The target is a lipoyl-binding domain-containing protein from Afipia felis.

Target sequence: MTDLIVQPDLWITRMLPEGIIEKWLVADGATVASDDPVVDLRIENQLRRLKSPSPGRLTIYARPNSIVEPGTVIGRVDAP

Starting minibinder: SEVERLMARFRAAGSPEEADALMRELLRRAVGPEQDRVYALLRAFYAENEEAFARPEILDMFQEGYREVFREIHQ

A model of the two together, with the target as the first chain:
């Protein structure tokens, strides 16, 4: 099991600590490979694309348009 | 335009409290075509004032102000 975490280094400025789930690129429960693109985030009004950290089945926690902060766990990938 | 005037005042802010108030005003006007410009200004202001933002009380004030307005405009 590997958490999908919104990394703090996605922000350029510390004073603007909010982001938004723009859209998921795969369905909840989808099988993904390591480095498959899985979600677009909107951070400091810039698109940031996250990739799966491992192969397995993705479980999505954070719905589209929900607000995220540095360190938010937005899903997990369970090994086959 | 009003966003241009606010940007000028924001860059000229003489105190953290004034800058915070102007940031909040800028964010409320960032809906629509000026949004990219507003965020670029805010990133530049942070970069120009990194020593001030190293102080936790200053950083906390701006983070709270941003969080409040950001959540207001994004619900």
């Amino acid at each position: 099991m590997t958490d999908l975490i919104v990394q703090p280094d996605l922000w350029i400025t510390r004073m603007l600590p909010e982001g938004i789930i723009e859209k998921w690129l795969v369905a909840d429960g989808a099988t993904v490979a390591s480095d498959d693109p899985v979600v677009d985030l909107r951070i400091e009004n810039q698109l940031r694309r996250l990739k799966s950290p491992s192969p397995g089945r993705l479980t999505i926690y954070a719905r589209p348009n929900s607000i995220v902060e540095p360190g938010t766990v937005i899903g997990r990938v369970d090994a086959p | 335009s009003e966003v241009e005037r606010l940007m000028a005042r924001f860059r000229a802010a003489g105190s953290p409290e004034e800058a915070d108030a102007l940031m909040r005003e800028l964010l409320r006007r960032a809906v629509g075509p000026e949004q990219d410009r507003v965020y670029a200004l805010l990133r530049a202001f942070y970069a120009e004032n990194e020593e001030a933002f190293a102080r936790p009380e200053i950083l906390d004030m701006f983070q709270e102000g941003y969080r409040e307005v950001f959540r207001e405009i994004h619900q």

All structures and binding effects here are computational predictions, and none is an experimental measurement.

## Mutant 1: L59A and F70M

In the starting design, our first template, the binder's L59 rests against target R14 and M15, while F70, also on helix 4, covers target E18, G19, I20 and I67. Versus the template, the double mutant is predicted to bind far better, and it becomes the new template.

A59 keeps only M15, and M70 only I20. Elsewhere, binder R43 gains a salt bridge to target E44, and the backbone of binder F53 hydrogen-bonds to target R14. Smaller side chains may let the binder settle differently, but neither substitution can be credited from this pair alone.

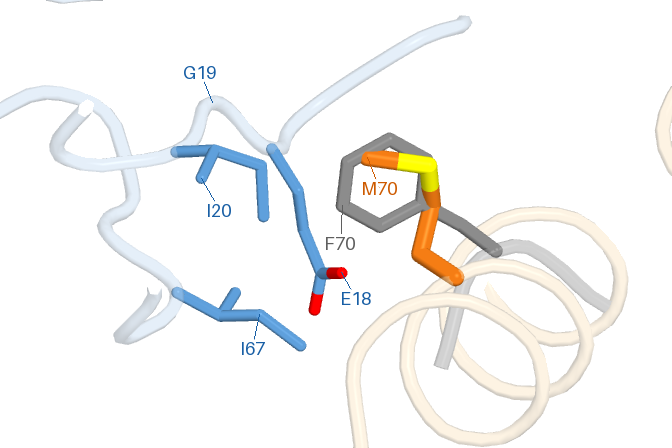
F70M beside target E18, G19, I20 and I67, with the old side chain gray, the new one orange and target residues blue. Dashes in these pictures mark polar contacts in a single prediction; the text goes by what most predictions agree on, which may be fewer bonds.

## Mutant 2: R67M and R71I

On helix 4, R67 lies against target P17 and E18 and forms a salt bridge with E69, while R71 grazes target I67. The mutant's predicted affinity is much lower than the template's.

No reliable binding pose emerges. Removing positive charge opposite an acidic patch is a plausible cause.

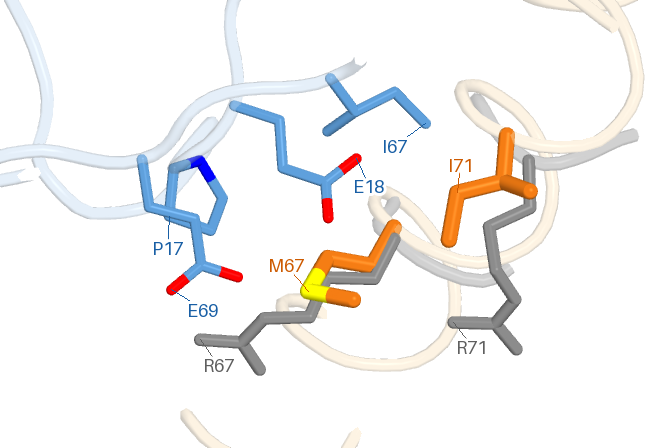
R67M and R71I overlaid on the template's pose, near target P17, E18, I67 and E69.

## Mutant 3: Q35L

Q35, on helix 3, only brushes target N45. The predictions class Q35L as roughly affinity-preserving, and the template stays.

Leucine does pack against N45, but a greasy side chain probably gains little from this polar partner.

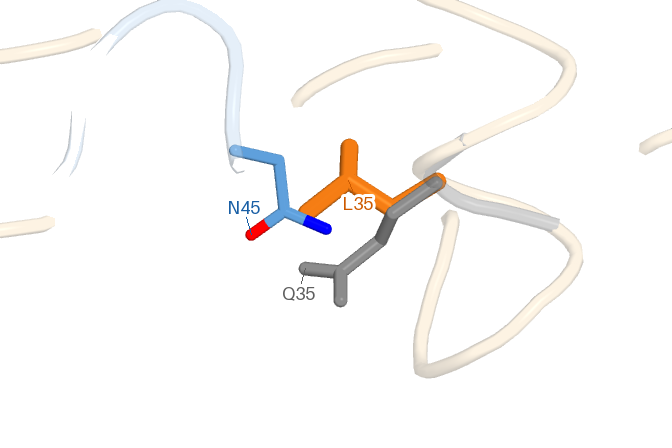
Q35L beside target N45.

## Mutant 4: Y46L and Q63H

Y46, on helix 3, contacts target M15 and L16. Q63, on helix 4, touches target M15 and P17 and hydrogen-bonds to the backbone of R14. The computed consequence is greatly weakened binding.

The complex cannot be modelled with confidence. Leucine offers less surface than tyrosine, and histidine may miss the backbone bond, so either could be responsible.

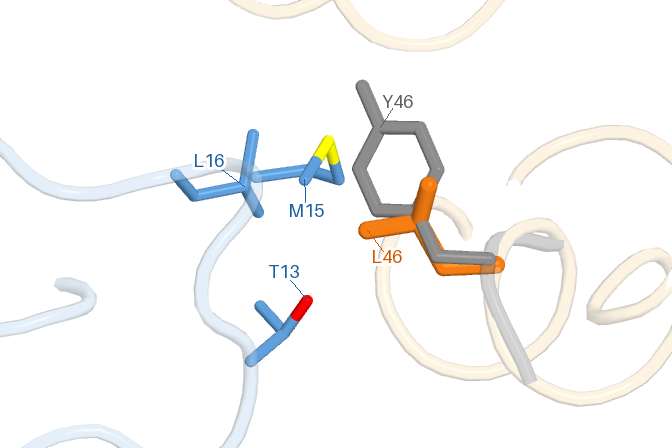
Y46L near target T13, M15 and L16.

## Mutant 5: D36T and Y39H

On helix 3, D36 hydrogen-bonds to target N45, and Y39 lies across target L16, E44 and N45. Against the template, this pair is expected to bind far worse.

T36 keeps the hydrogen bond, but H39 loses L16, and binder R43 loses its salt bridge to target E44. The smaller, more polar ring is a likely culprit, though it is not isolated here.

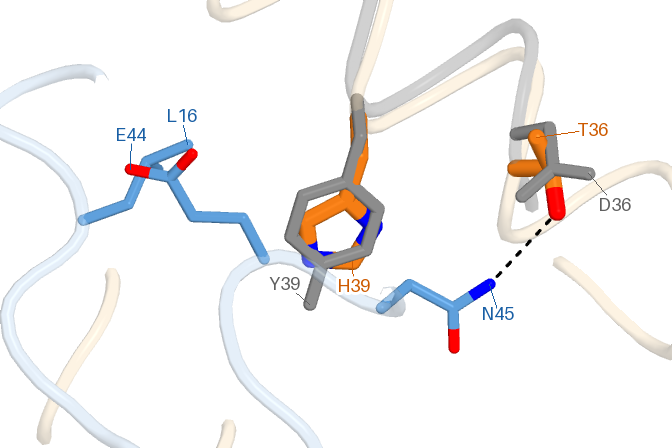
Y39H and D36T with target L16, E44 and N45.

## Mutant 6: Y46K

Here lysine replaces the Y46 ring that sits against target M15 and L16. Modelled affinity falls far below the template's.

The mutant has no dependable pose. A flexible, charged side chain is presumably a poor cover for these hydrophobic residues.

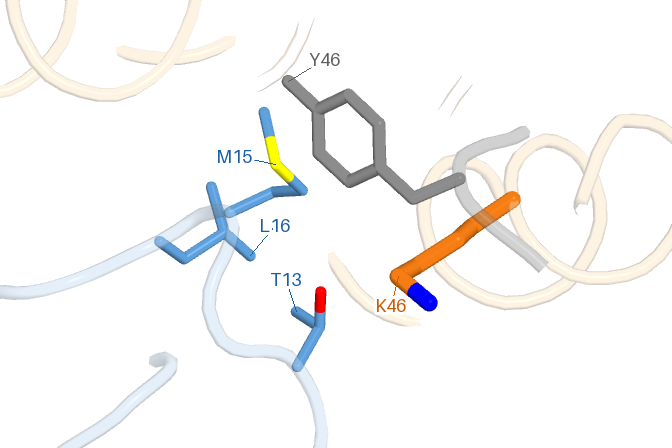
Y46K overlaid on the template's pose, near target T13, M15 and L16.

## Mutant 7: Y39F

This substitution removes just the hydroxyl from Y39, the binder's contact with target L16, E44 and N45. It is predicted to be strongly affinity-lowering.

F39 holds L16 and N45 but loses E44. Binder R43 also loses its salt bridge to target E44, and binder F53 its bond to target R14. Taken with the histidine mutant, this suggests that the site needs both tyrosine's reach and its polar tip.

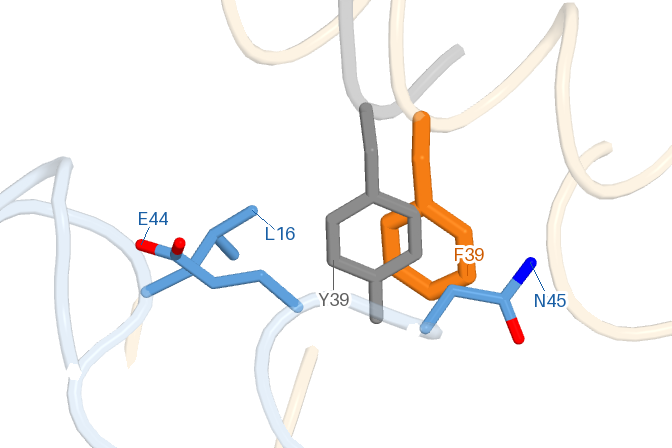
Y39F with target L16, E44 and N45.

## Mutant 8: A54V

A54, on helix 3, makes only glancing contact with target R14. The predicted effect of valine is much weaker binding.

No convincing pose is found, and so faint an original contact does not explain why. Valine's branched side chain might crowd its neighbors or strain the helix.

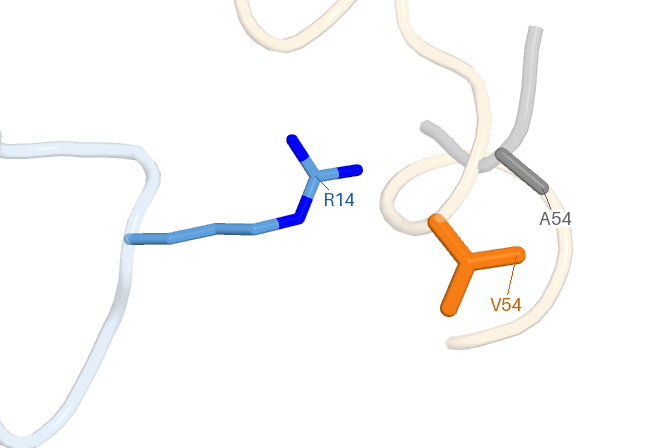
A54V overlaid on the template's pose, beside target R14.

## Mutant 9: Y46L

Leucine now replaces Y46, which faces target M15 and L16, while binder Q63 stays intact. Versus the template, Y46L is predicted to bind worse.

L46 retains those contacts and adds target T13, so the contacts alone do not explain the decline. A flat ring may simply fit better. The penalty is milder than in mutant 4, suggesting that Q63H added harm there.

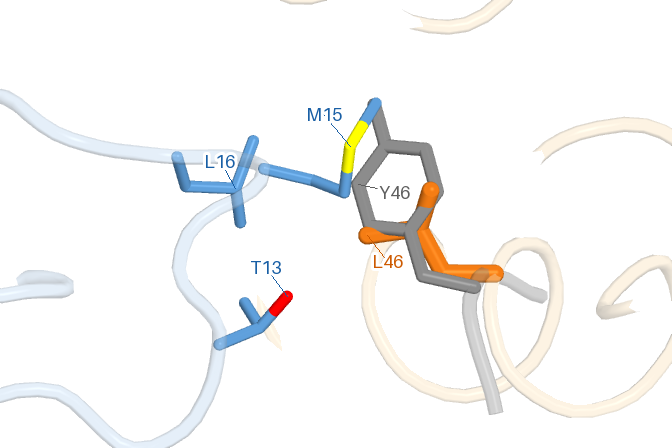
Y46L against target T13, M15 and L16.

## Mutant 10: F53W

F53, on helix 3, meets target M15 with its ring and hydrogen-bonds to target R14 through its backbone. With tryptophan, the computed affinity is far lower than the template's.

The prediction gives no trustworthy pose. The larger ring probably does not fit the space beside M15.

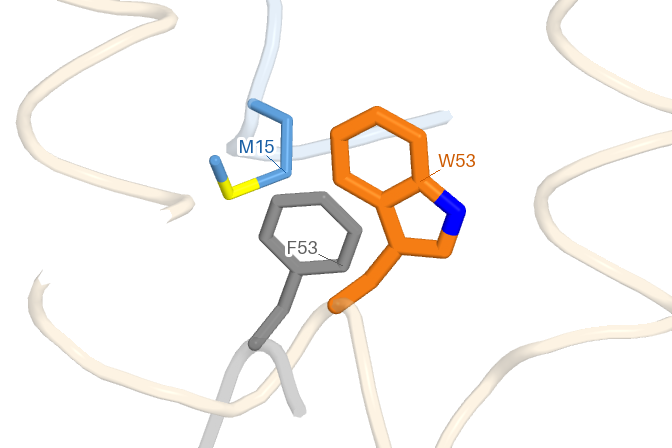
F53W overlaid on the template's pose, beside target M15.

## Mutant 11: Q35S and F53W

Q35 skims target N45, and F53 engages target R14 and M15. The combination is predicted to be sharply affinity-lowering.

Again the placement is uncertain. F53W alone does comparable damage, so we learn only that Q35S does not rescue it.

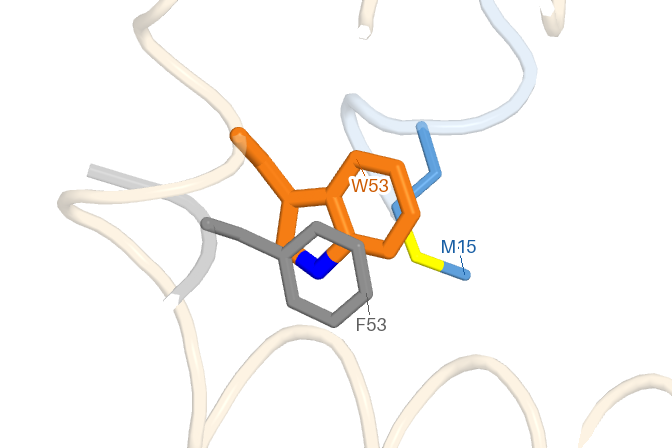
F53W beside target M15.

## Mutant 12: R43Y and Y46W

On helix 3, R43 touches target I12 and pairs its charge with E44, while Y46 covers target M15 and L16. The expected result is severely weakened binding.

No pose is well supported. Lost charge and added bulk are both plausible causes, and this mutant cannot separate them.

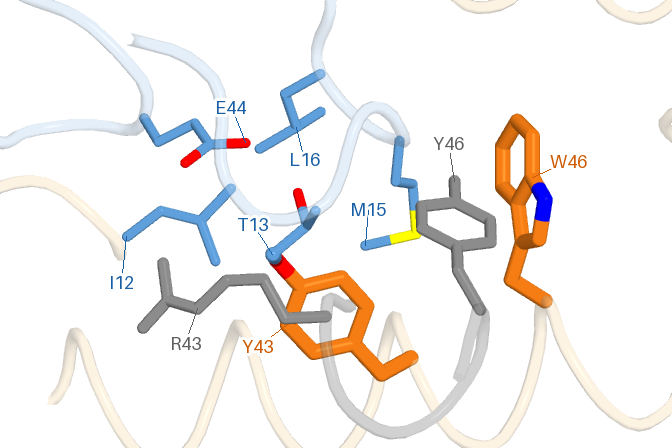
R43Y and Y46W near target I12, T13, M15, L16 and E44.

## Mutant 13: L42I and A59I

L42, on helix 3, contacts target L16, and A59 contacts target M15. The mutant is predicted to bind about as well as the template, which is retained.

I42 adds M15 and I59 adds R14, but binder R43 and R67 lose their salt bridges to target E44 and E69, with R43 bonding to the E44 backbone instead. The gains and losses may cancel.

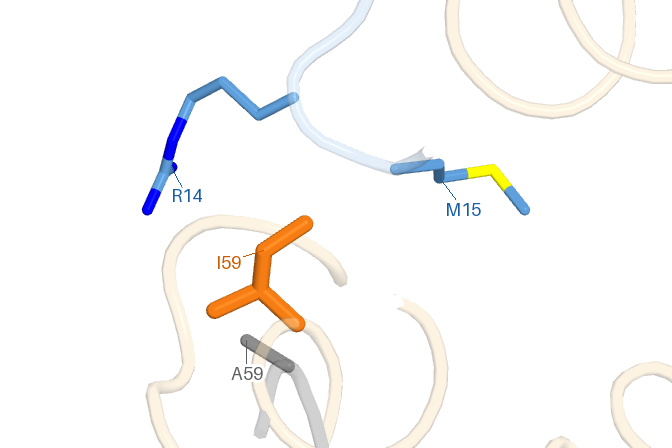
A59I beside target R14 and M15.

## Mutant 14: Y39N

Asparagine takes the place of Y39, which spans target L16, E44 and N45. Affinity appears far lower than the template's in the prediction.

The binder finds no clear pose. Asparagine is polar but short, which fits the idea that this position needs both a ring and a hydroxyl.

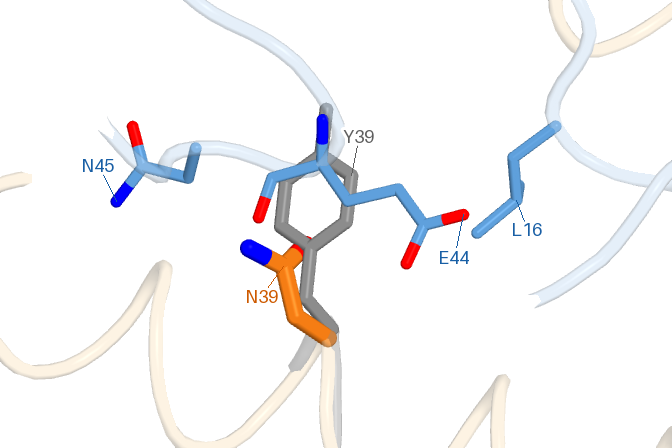
Y39N overlaid on the template's pose, near target L16, E44 and N45.

## Mutant 15: M70F

M70 touches only target I20, and this substitution restores the original phenylalanine. M70F is computed to be affinity-enhancing and becomes the template.

The ring lies over target E18, G19 and I67. Binder R67 and R71 gain salt bridges to target E18, and R71 another to E69. Glycine's lack of a side chain probably leaves a good shelf for a flat ring. This template differs from the start only by L59A, which points to that substitution as the source of mutant 1's gain.

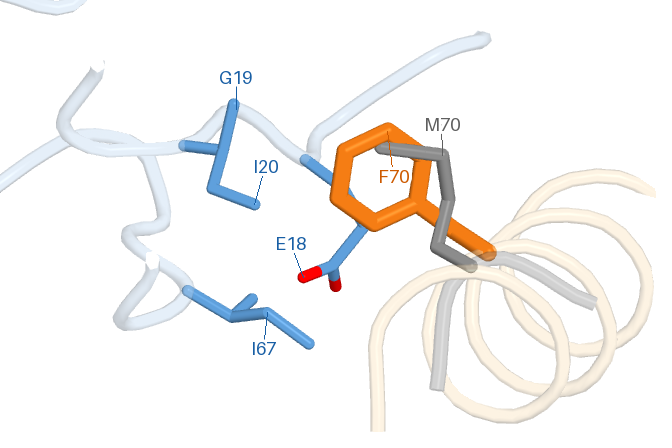
M70F with target E18, G19, I20 and I67.

## Mutant 16: Y66F

Y66, on helix 4, lies along target L16, P17 and E18. The predicted consequence of removing its hydroxyl is strengthened binding, and Y66F is carried forward.

F66 keeps the same partners. Binder L42 and F45 now reach target M15, while A59 lets go of it, and binder R43 trades its salt bridge to target E44 for a bond to that residue's backbone. A plain ring may suit the largely nonpolar surroundings better, allowing closer packing around M15.

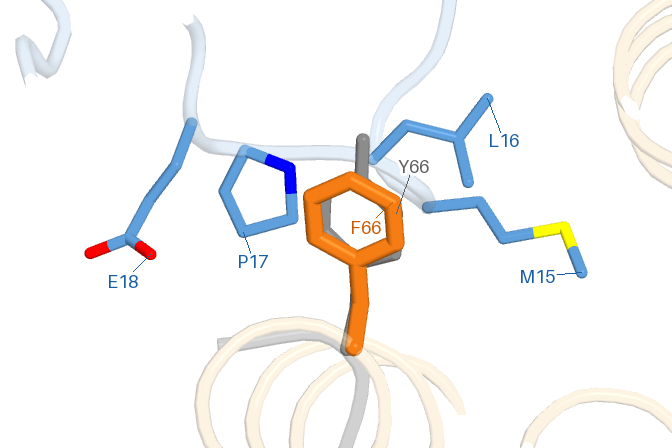
Y66F with target M15, L16, P17 and E18.

## Mutant 17: F53E and A54L

F53 holds target M15 and bonds to R14, which the binder's A54 just grazes. Versus the template, the pair is predicted to bind far worse.

The pose is unresolved. Glutamate puts charge beside hydrophobic M15, and leucine enlarges a position where valine also fared badly, so either may contribute.

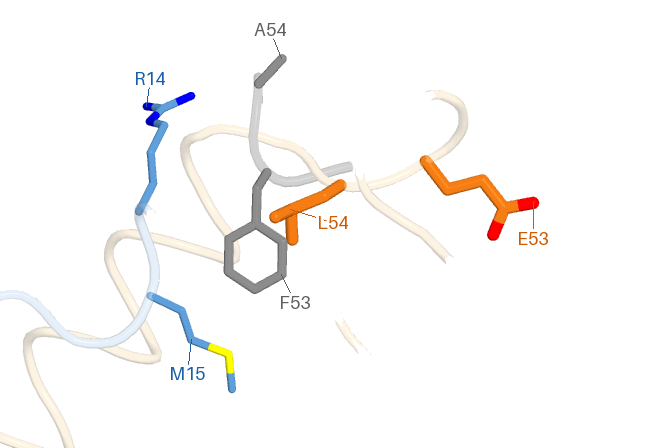
F53E and A54L overlaid on the template's pose, near target R14 and M15.

## Mutant 18: H74M

H74, at the end of helix 4, rests on target I20 and I67 and hydrogen-bonds to N65. The mutant's modelled affinity is much lower than the template's.

No credible pose results. Methionine could offer hydrophobic contact, but probably cannot replace histidine's ring and hydrogen bond.

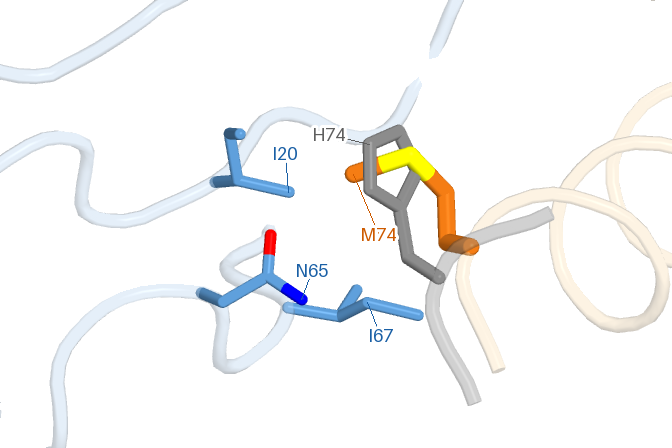
H74M overlaid on the template's pose, near target I20, N65 and I67.

## What this target wants

The best design is mutant 16, which carries L59A and Y66F. It has a confidently modelled interface and is predicted to bind far better than the start.

Final sequence: SEVERLMARFRAAGSPEEADALMRELLRRAVGPEQDRVYALLRAFYAENEEAFARPEIADMFQEGFREVFREIHQ

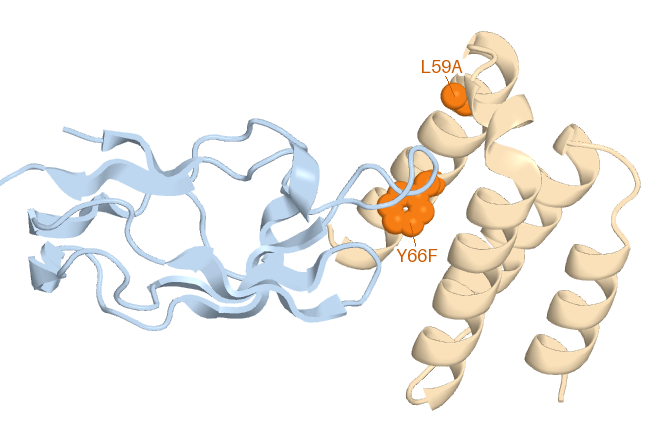
The final complex, with the target pale blue, the binder pale orange and side chains that differ from the start as orange spheres.

The predictions favor a close hydrophobic fit around the target's M15, L16 and P17, supplied by binder L42, F45, Y46, F53, F62 and F66. They prefer tyrosine at 46, phenylalanine at 53 and 66, and alanine at 54. At 59, alanine beats the original leucine, although isoleucine is tolerated alongside L42I. Binder F70 supplies the preferred flat ring over target G19.

Around this core, the favored designs keep polar partners. Binder Y39, hydroxyl included, faces target E44 and N45, supported by D36 and R43. Binder Q63 bonds to the backbone of target R14, and binder H74 to target N65. Binder R67 and R71 complement the target's acidic E18 and E69. Support for D36, R43, Q63 and the individual arginines on helix 4 is less direct, since none was changed alone.

The predictions argue against charge beside target M15, extra bulk at binder positions 53 and 54, and stripping polar groups that have partners. They also give little reason to add contacts for their own sake, as mutants 3, 9 and 13 all gain some without any predicted gain in affinity.